# Building a nanobody interface on an arsenate reductase, one variant at a time

## The two chains and the site

The target is an arsenate reductase of the glutaredoxin type from Alphaproteobacteria, and the sequence shown may be one domain of it. Enzymes of this kind convert arsenate to arsenite. The binder is a nanobody of 122 residues.

Target sequence: MKFTLLHNRNCSKSKACLQILENESIDFKIRDYIKDPLSLEEIKDLIQNLLGNKFDILRNKTRKDFENKDLVKFIFENQKNLQRPIFFDGRNYIICRPPDIVLQHI

Starting binder sequence: QVQLVESGGGSVQPGGSLRLSCVVSGYTFSVVSTGWFRQVPGKGLEWVSGIRRDSGRTYYADSVKGRFTISQDNAKNTVYLQMNSLKPEDTAMYYCAAYSRRSRSEPAIYYWGKGTQVTVSS

Structure prediction before any mutation:
């Protein structure tokens, strides 16, 4: 099982979560999804296995964005709008706001 | 299998205190961490606090930091949430949840209690 941080290098909370993981000296993978975007299959997996409400997965969301209803496609086309950081524990995706939440899942 | 039973909820005036308990039973050796979540009707779950079983390290949401204290007594398989300086916005159903993994090669699973109601009103 491989831990993965879905990382946005320009986000302070994502950088804080990365620092927490590095301080714990665990094996994990960093996915810079801005430079290496998630595939449609990865986004389906993310939505299906997200702990909590799937609509929490978007930052700065507007109600109208959801009224056009294909969340997988919307994220595929707008990956900078993903809420961050997102930690993958090998089964579940967890939005770590605050970043300290990641410590509950390692 | 892991089972969780919460207790200690109730009604209190603003500024008051309550102590929640969560008795964890079953295969408790697989529990990585235990946490408290809360839910106001019509809203999603909000994480409140967590504690790692092995180290006792604690974590808190910003909204409760300084007011709430999570602790554990592993001899009794019980996790506590001491809630001080309670505010009306703390009113919610509080759920205890265990994050459990049988081996590092297997994905983890959450187990949930049925919840205990906390009501803060004058």

Residues are numbered sequentially along each chain as shown, not by an antibody scheme. Every structure and every effect on binding described here comes from computation; nothing was measured in a laboratory.

The site centers on the end of the target's chain, where L103, Q104, H105 and I106 follow P98, D100 and I101. Around it lie the acidic E24, the loop with D89, R91 and N92, and M1 at the chain's start. The surface therefore offers greasy patches, negative charges and exposed backbone.

In the starting model, the binder's W47 packs on the target's P98 and I101 and hydrogen-bonds to Q104. The binder's R57 forms a salt bridge with E24, while its R52 side chain hydrogen-bonds to the backbone of L103 and I106. CDR1 and CDR3 supply most of the rest.

The starting design is the first template. A variant replaces it only if its predicted binding is stronger.

## CDR1 and CDR3 around the chain end

Q: What happens when G35D in CDR1 is combined with R101Y and R104H in CDR3?

A: The triple variant is expected to reduce affinity strongly, so the template stays. In the template, G35 and R104 make only slight contact with the target's Q104 and M1, while R101 packs on M1. The model finds no reliable placement for the variant, so its new contacts cannot be read. One possible factor is that D35 puts a charged side chain where glycine had none, but the three mutations cannot be separated.

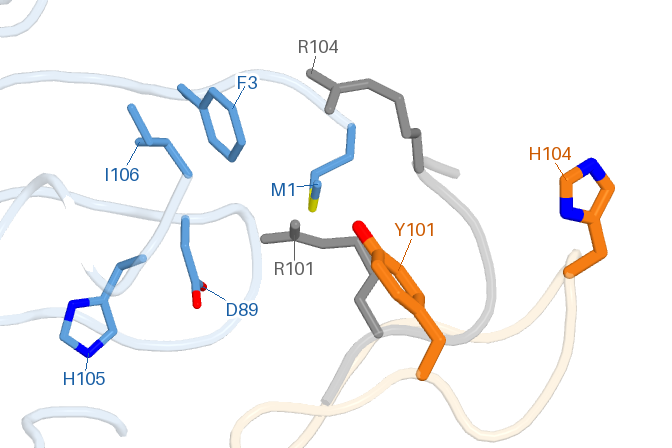
R101Y and R104H laid onto the earlier design's pose, near the target's M1, F3, D89, H105 and I106; the old side chains are gray, the new ones orange and the target's residues blue. The close-ups each come from a single predicted structure, whose polar contacts are dashed; the discussion ignores those that don't recur across predictions.

Q: How does the template respond to V32A in CDR1 with E106S and Y110N in CDR3?

A: Predicted binding is far weaker, and the template is kept. Of the three original residues, Y110 has the most to lose: it packs on the target's L51 and H105 and hydrogen-bonds to Q104 and H105. V32 and E106 only graze the target. Asparagine is polar but has no aromatic ring, which may be part of the problem. The variant has no dependable pose to confirm this, and the other two mutations may also matter.

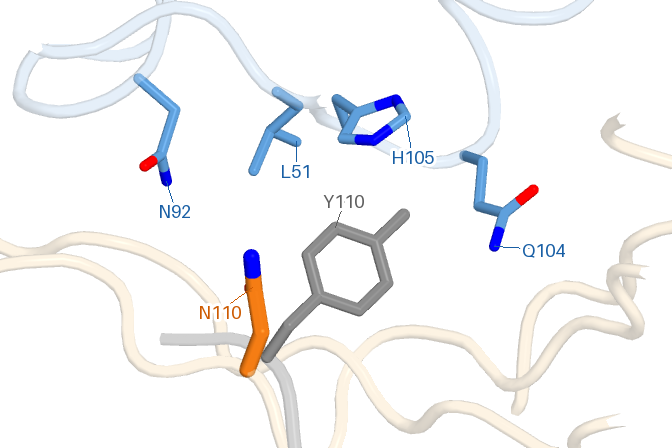
Y110N laid onto the earlier design's pose, with the target's L51, N92, Q104 and H105.

Q: What does S33H, a single mutation in CDR1, do?

A: It is expected to reduce affinity by a large margin, leaving the template unchanged. The S33 side chain hydrogen-bonds to the backbone of the target's Q104 and also packs on that residue. Histidine can hydrogen-bond too, but it is much larger than serine, so crowding is a plausible cause. Where H33 would end up is not resolved.

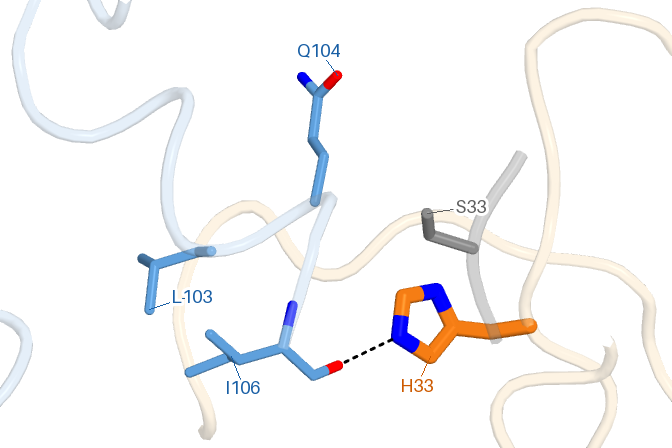
S33H beside the target's L103, Q104 and I106.

## The arginine and tyrosines of CDR3 and CDR2

Q: If R101 in CDR3 is shortened by R101S, does the interface hold?

A: Predicted binding is weaker, though not drastically, and the template carries on. R101 packs on the target's M1. Serine is much shorter and has no charge, so it probably cannot replace that contact. The variant's own contacts remain uncertain.

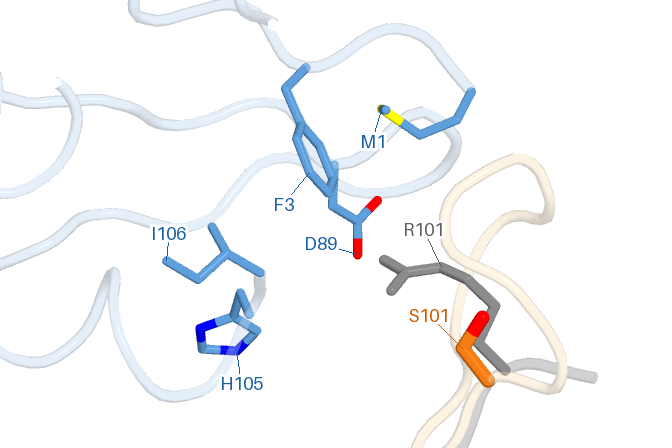
R101S near the target's M1, F3, D89, H105 and I106.

Q: What if two tyrosines are replaced together, by Y59N in CDR2 and Y99G in CDR3?

A: This double variant is predicted to bind less well than the template, which is retained. Y59 packs on the target's D100 and L103. Y99 hydrogen-bonds to D89 and packs on H105. Both sets of contacts are put at risk, but the model gives no trustworthy view of what replaces them. The contacts do not show which mutation is responsible.

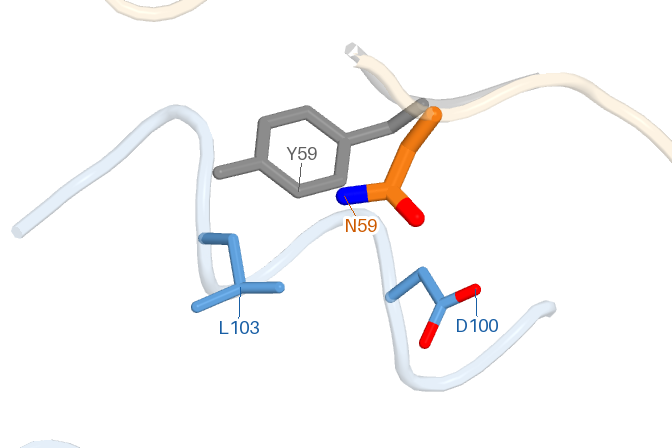
Y59N laid onto the earlier design's pose, with the target's D100 and L103.

Q: How does a triple variant fare with S33T in CDR1 and S105Y and Y110S in CDR3?

A: Much worse: a large loss of affinity is expected, and the template does not change. S33 and Y110 both contact the target's Q104, and Y110 also engages L51 and H105. S105 merely brushes M1. Y110S removes a whole aromatic ring, a likely contributor, but its share cannot be separated from those of T33 and Y105. No settled pose is available for the variant.

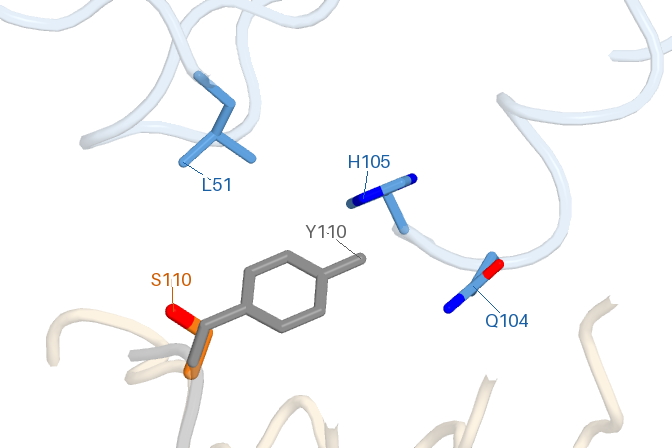
Y110S laid onto the earlier design's pose, with the target's L51, Q104 and H105.

Q: What is the effect of Y99S together with P107A, both in CDR3?

A: Predicted binding is weaker, so the template remains in place. Y99 brings a hydrogen bond to the target's D89 and packing on H105, while P107 packs on R91. Both replacements are smaller, which may cost some packing. The modelled position of the variant is too unsure to test that, and the pair cannot be split.

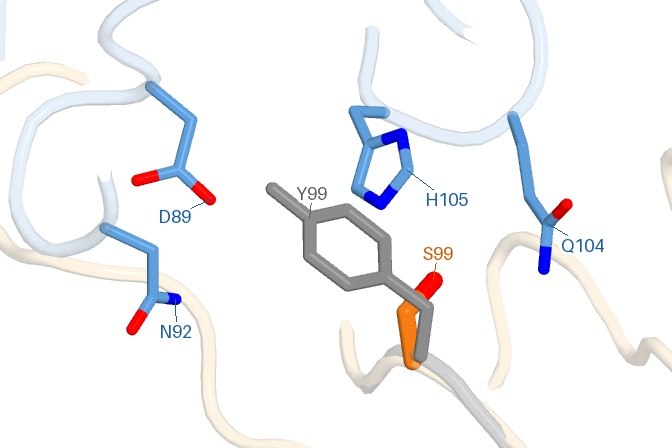
Y99S laid onto the earlier design's pose, near the target's D89, N92, Q104 and H105.

## The floor of CDR2 and the CDR3 loop

Q: G50 lies in CDR2, close to the target's Q104. What does G50I do?

A: The mutation is expected to reduce affinity severely, and the template stands. G50 makes little contact of its own, so the loss is not that of a strong interaction. More likely, the bulky isoleucine takes up space that glycine leaves free. That remains an inference, because the variant's placement is unclear.

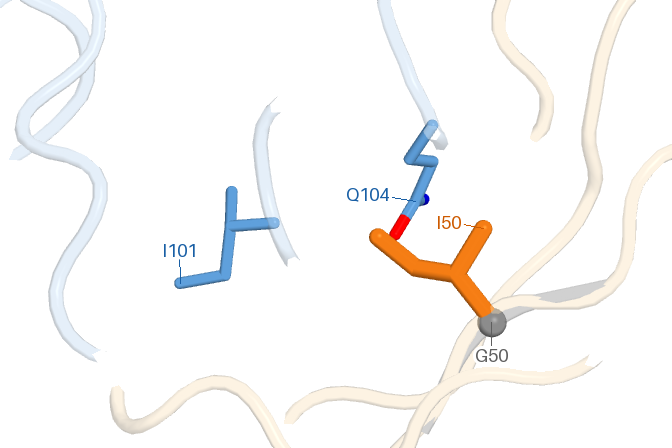
G50I laid onto the earlier design's pose, with the target's I101 and Q104.

Q: What follows from changing CDR3 at three positions, with Y99N, R104H and A108L?

A: Predicted binding is far weaker, and the variant is dropped. Y99 touches the target's D89 and H105, R104 lightly meets M1, and the backbone of A108 hydrogen-bonds to N92. With three mutations and no firm pose, the contacts cannot say which change does the damage.

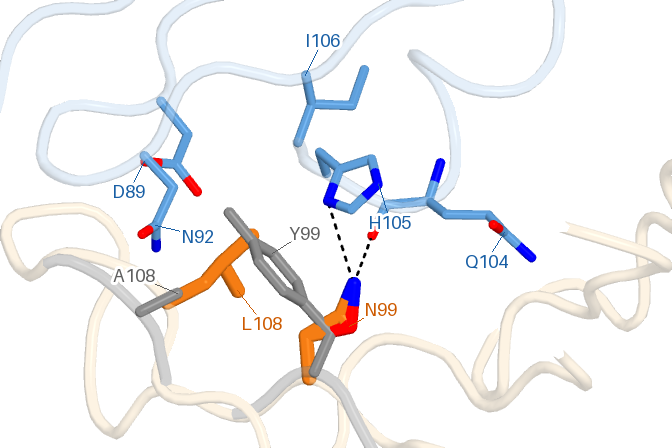
Y99N and A108L near the target's D89, N92, Q104, H105 and I106.

Q: Can a greasy side chain stand in for the tyrosine in Y110I, made alone in CDR3?

A: It cannot in this model: the predicted loss of affinity is large, and the template is unchanged. Y110 combines packing on the target's L51 and H105 with hydrogen bonds to Q104 and H105. Isoleucine could still pack, but its side chain cannot hydrogen-bond and has no aromatic ring. Losing those features probably explains the drop, though I110 has no reliably modelled contacts.

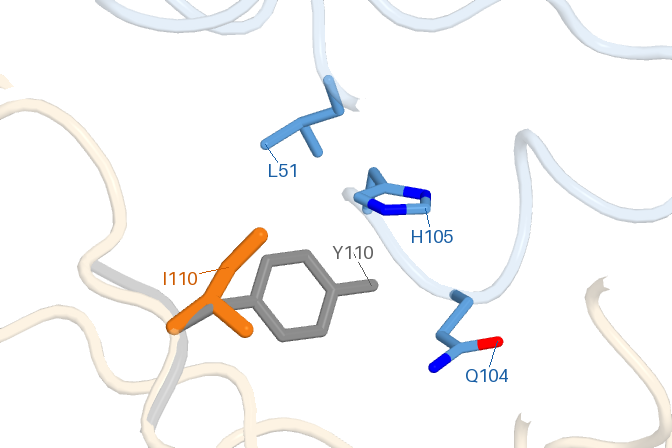
Y110I laid onto the earlier design's pose, with the target's L51, Q104 and H105.

## CDR2 at D100 and CDR3 at the D89 loop

Q: What happens when Y59G in CDR2 is paired with S105N in CDR3?

A: Predicted binding is far stronger, and this variant becomes the new template. The gain is not visible in the direct contacts. Y59 had packed on the target's D100 and L103, whereas G59 only skims D100, and N105 has no lasting contact. At most, this suggests that the packing by Y59 is dispensable. The two mutations arrive together, so neither can be credited alone.

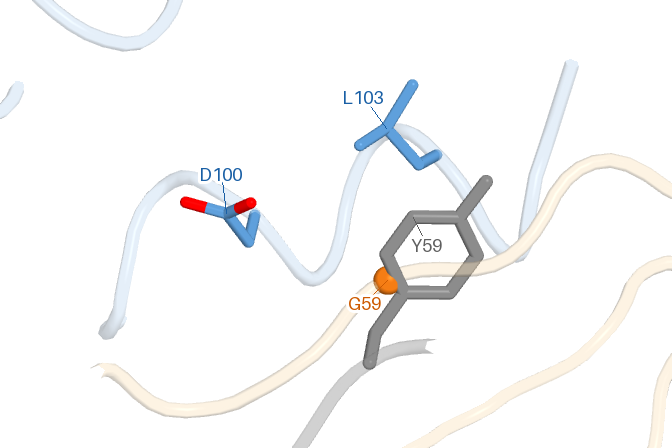
Y59G beside the target's D100 and L103.

Q: With G59 and N105 in place, what does A108P in CDR3 do?

A: The variant is expected to reduce affinity, so the template with A108 is kept. This happens even though contacts are added. A108 had barely met the target's N92, whereas P108 packs on R91 and its backbone hydrogen-bonds to the same residue. Elsewhere, the binder's R101 now packs on the target's F3. These gains do not explain the weaker prediction.

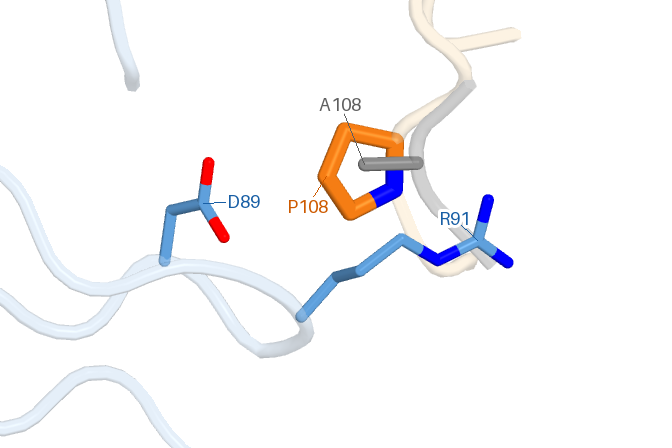
A108P near the target's D89 and R91, with the old binder laid onto the new pose.

Q: How does the template take Y99Q, a single mutation in CDR3?

A: Badly: predicted binding is much weaker, and Y99 stays. Y99 hydrogen-bonds to the target's D89 and packs on H105. Glutamine is also able to hydrogen-bond, but it lacks the ring. Since the model offers no solid pose for Q99, the contacts leave the size of the loss unexplained.

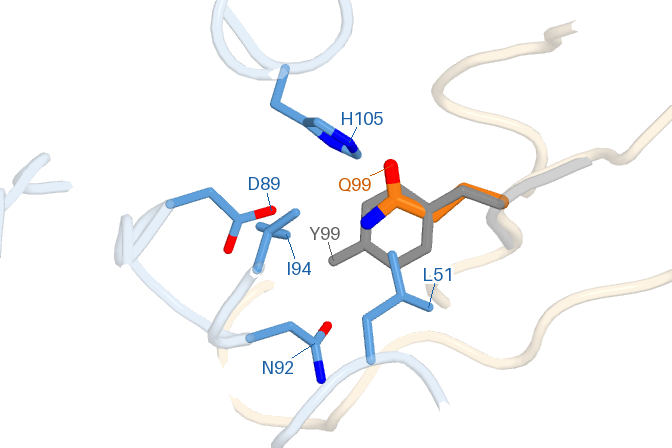
Y99Q laid onto the earlier design's pose, with the target's L51, D89, N92, I94 and H105.

## Position 99 and its neighbors

Q: And what does Y99T do at the same position?

A: This mutation is expected to enhance affinity, and the variant becomes the template. The tyrosine's contacts with the target's D89 and H105 give way to a hydrogen bond from the T99 side chain to the backbone of Q104. The whole pose shifts as well. The binder's V32 now packs on I106, and its F37 and W47 pack on Q104. The smaller threonine may make room for this arrangement.

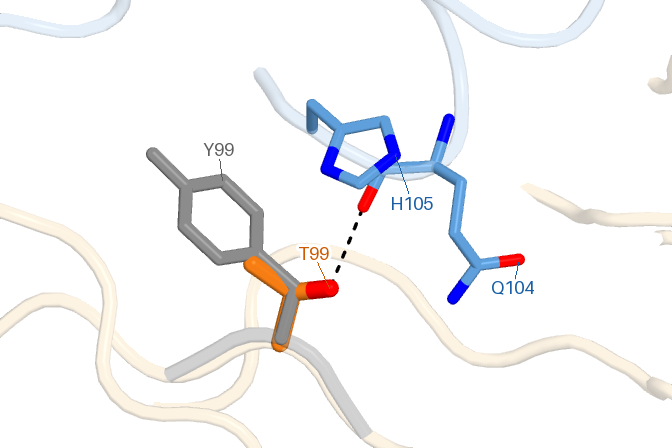
Y99T near the target's Q104 and H105, with the old binder laid onto the new pose.

Q: What is the result of S30N in CDR1 with N105D and A108P in CDR3, now that T99 is present?

A: Predicted binding is stronger, and the triple variant is carried forward. P108 packs on the target's F3 and D89, where A108 had only grazed D89 and R91, and the neighboring P107 gains packing on G90. There is a cost: R101 loses its salt bridge with D89 and its hydrogen bond to the backbone of H105. N30 makes no steady contact, and D105 just reaches M1. The added nonpolar packing by P108 may help, but the gain belongs to the three mutations jointly.

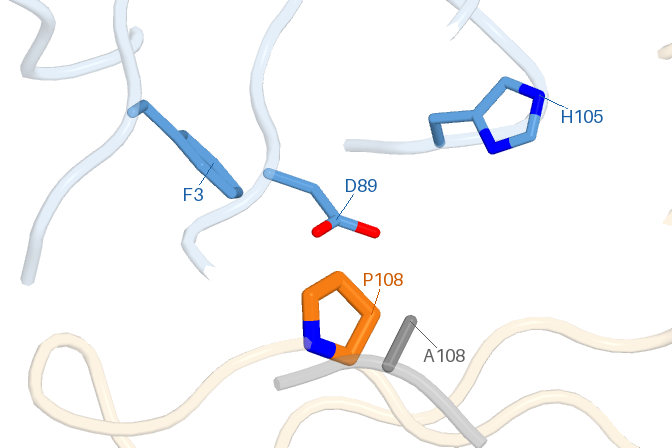
A108P with the target's F3, D89 and H105.

Q: In this newest template, what does returning to tyrosine with T99Y do?

A: Predicted binding becomes far weaker, so T99 is retained. Y99 still packs on the target's H105, but the hydrogen bond to the backbone of Q104 is gone. The pose shifts too: V32 no longer packs on I106, and S33 loses its hydrogen bond to the backbone of L103. New contacts appear, including F37 on L51, without making up for this. The bulk of tyrosine probably does not suit the rearranged interface.

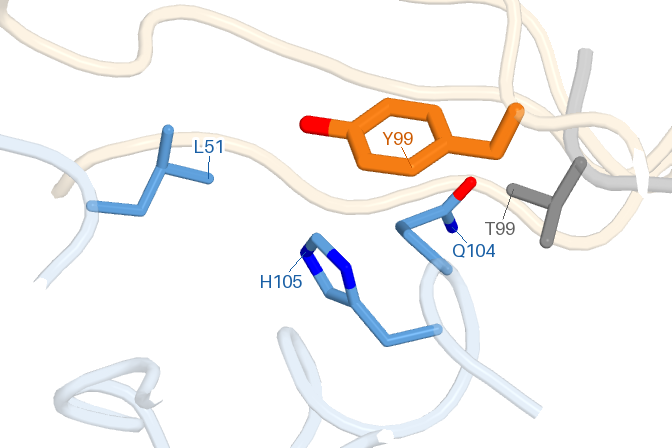
T99Y near the target's L51, Q104 and H105.

## The complete interface

The best design overall is the template that T99Y was tested against. It differs from the start by S30N, Y59G, Y99T, S105D and A108P, and its predicted binding is far stronger than that of the starting design.

Final binder sequence: QVQLVESGGGSVQPGGSLRLSCVVSGYTFNVVSTGWFRQVPGKGLEWVSGIRRDSGRTGYADSVKGRFTISQDNAKNTVYLQMNSLKPEDTAMYYCAATSRRSRDEPPIYYWGKGTQVTVSS

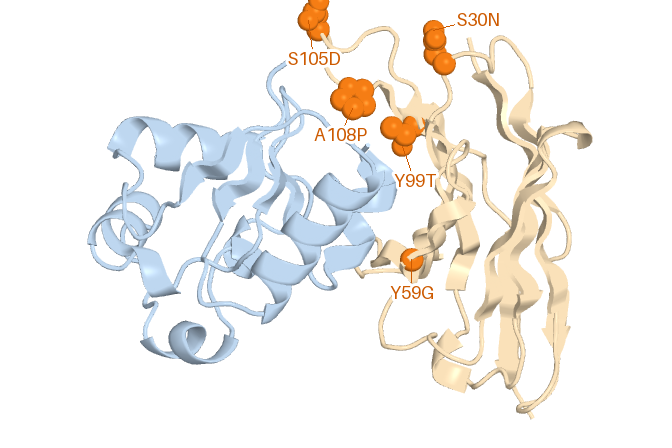
The whole final complex, with the target in pale blue, the binder in pale orange and the side chains that differ from the start as orange spheres.

## What this target wants from a binder

The predictions favor a binder that grips the target's chain end, L103 to I106, with small polar groups and a few well-placed aromatics. At position 33, serine hydrogen-bonds to the backbone of L103 and Q104. Histidine alone is strongly disfavored there; threonine appeared only in a losing combination. Position 50 is best left as glycine, since isoleucine is costly. W47 was never varied, but it packs broadly across P98, D100, I101 and Q104.

Position 110 calls for tyrosine, with both its ring and its hydrogen bonds. Isoleucine fails alone, and asparagine and serine fail in company. At position 99, threonine is favored over tyrosine in both direct comparisons. Glutamine loses alone in the earlier setting, while glycine, serine and asparagine were tried only alongside other mutations, so their own effects remain open.

The acidic residues E24 and D27 favor positive charge: in the final model, R52 and R57 pair with E24, and R104 with D27. R101 is also worth keeping, as serine weakens predicted binding. Proline at 108 depends on context: it loses alone beside Y99, yet belongs to a winning trio beside T99. Glycine at 59 came with a large gain, but only together with a change at 105, so its own value is unproven.

Above all, the predictions warn against adding bulk close to Q104, and against judging a mutation only by the number of contacts it adds.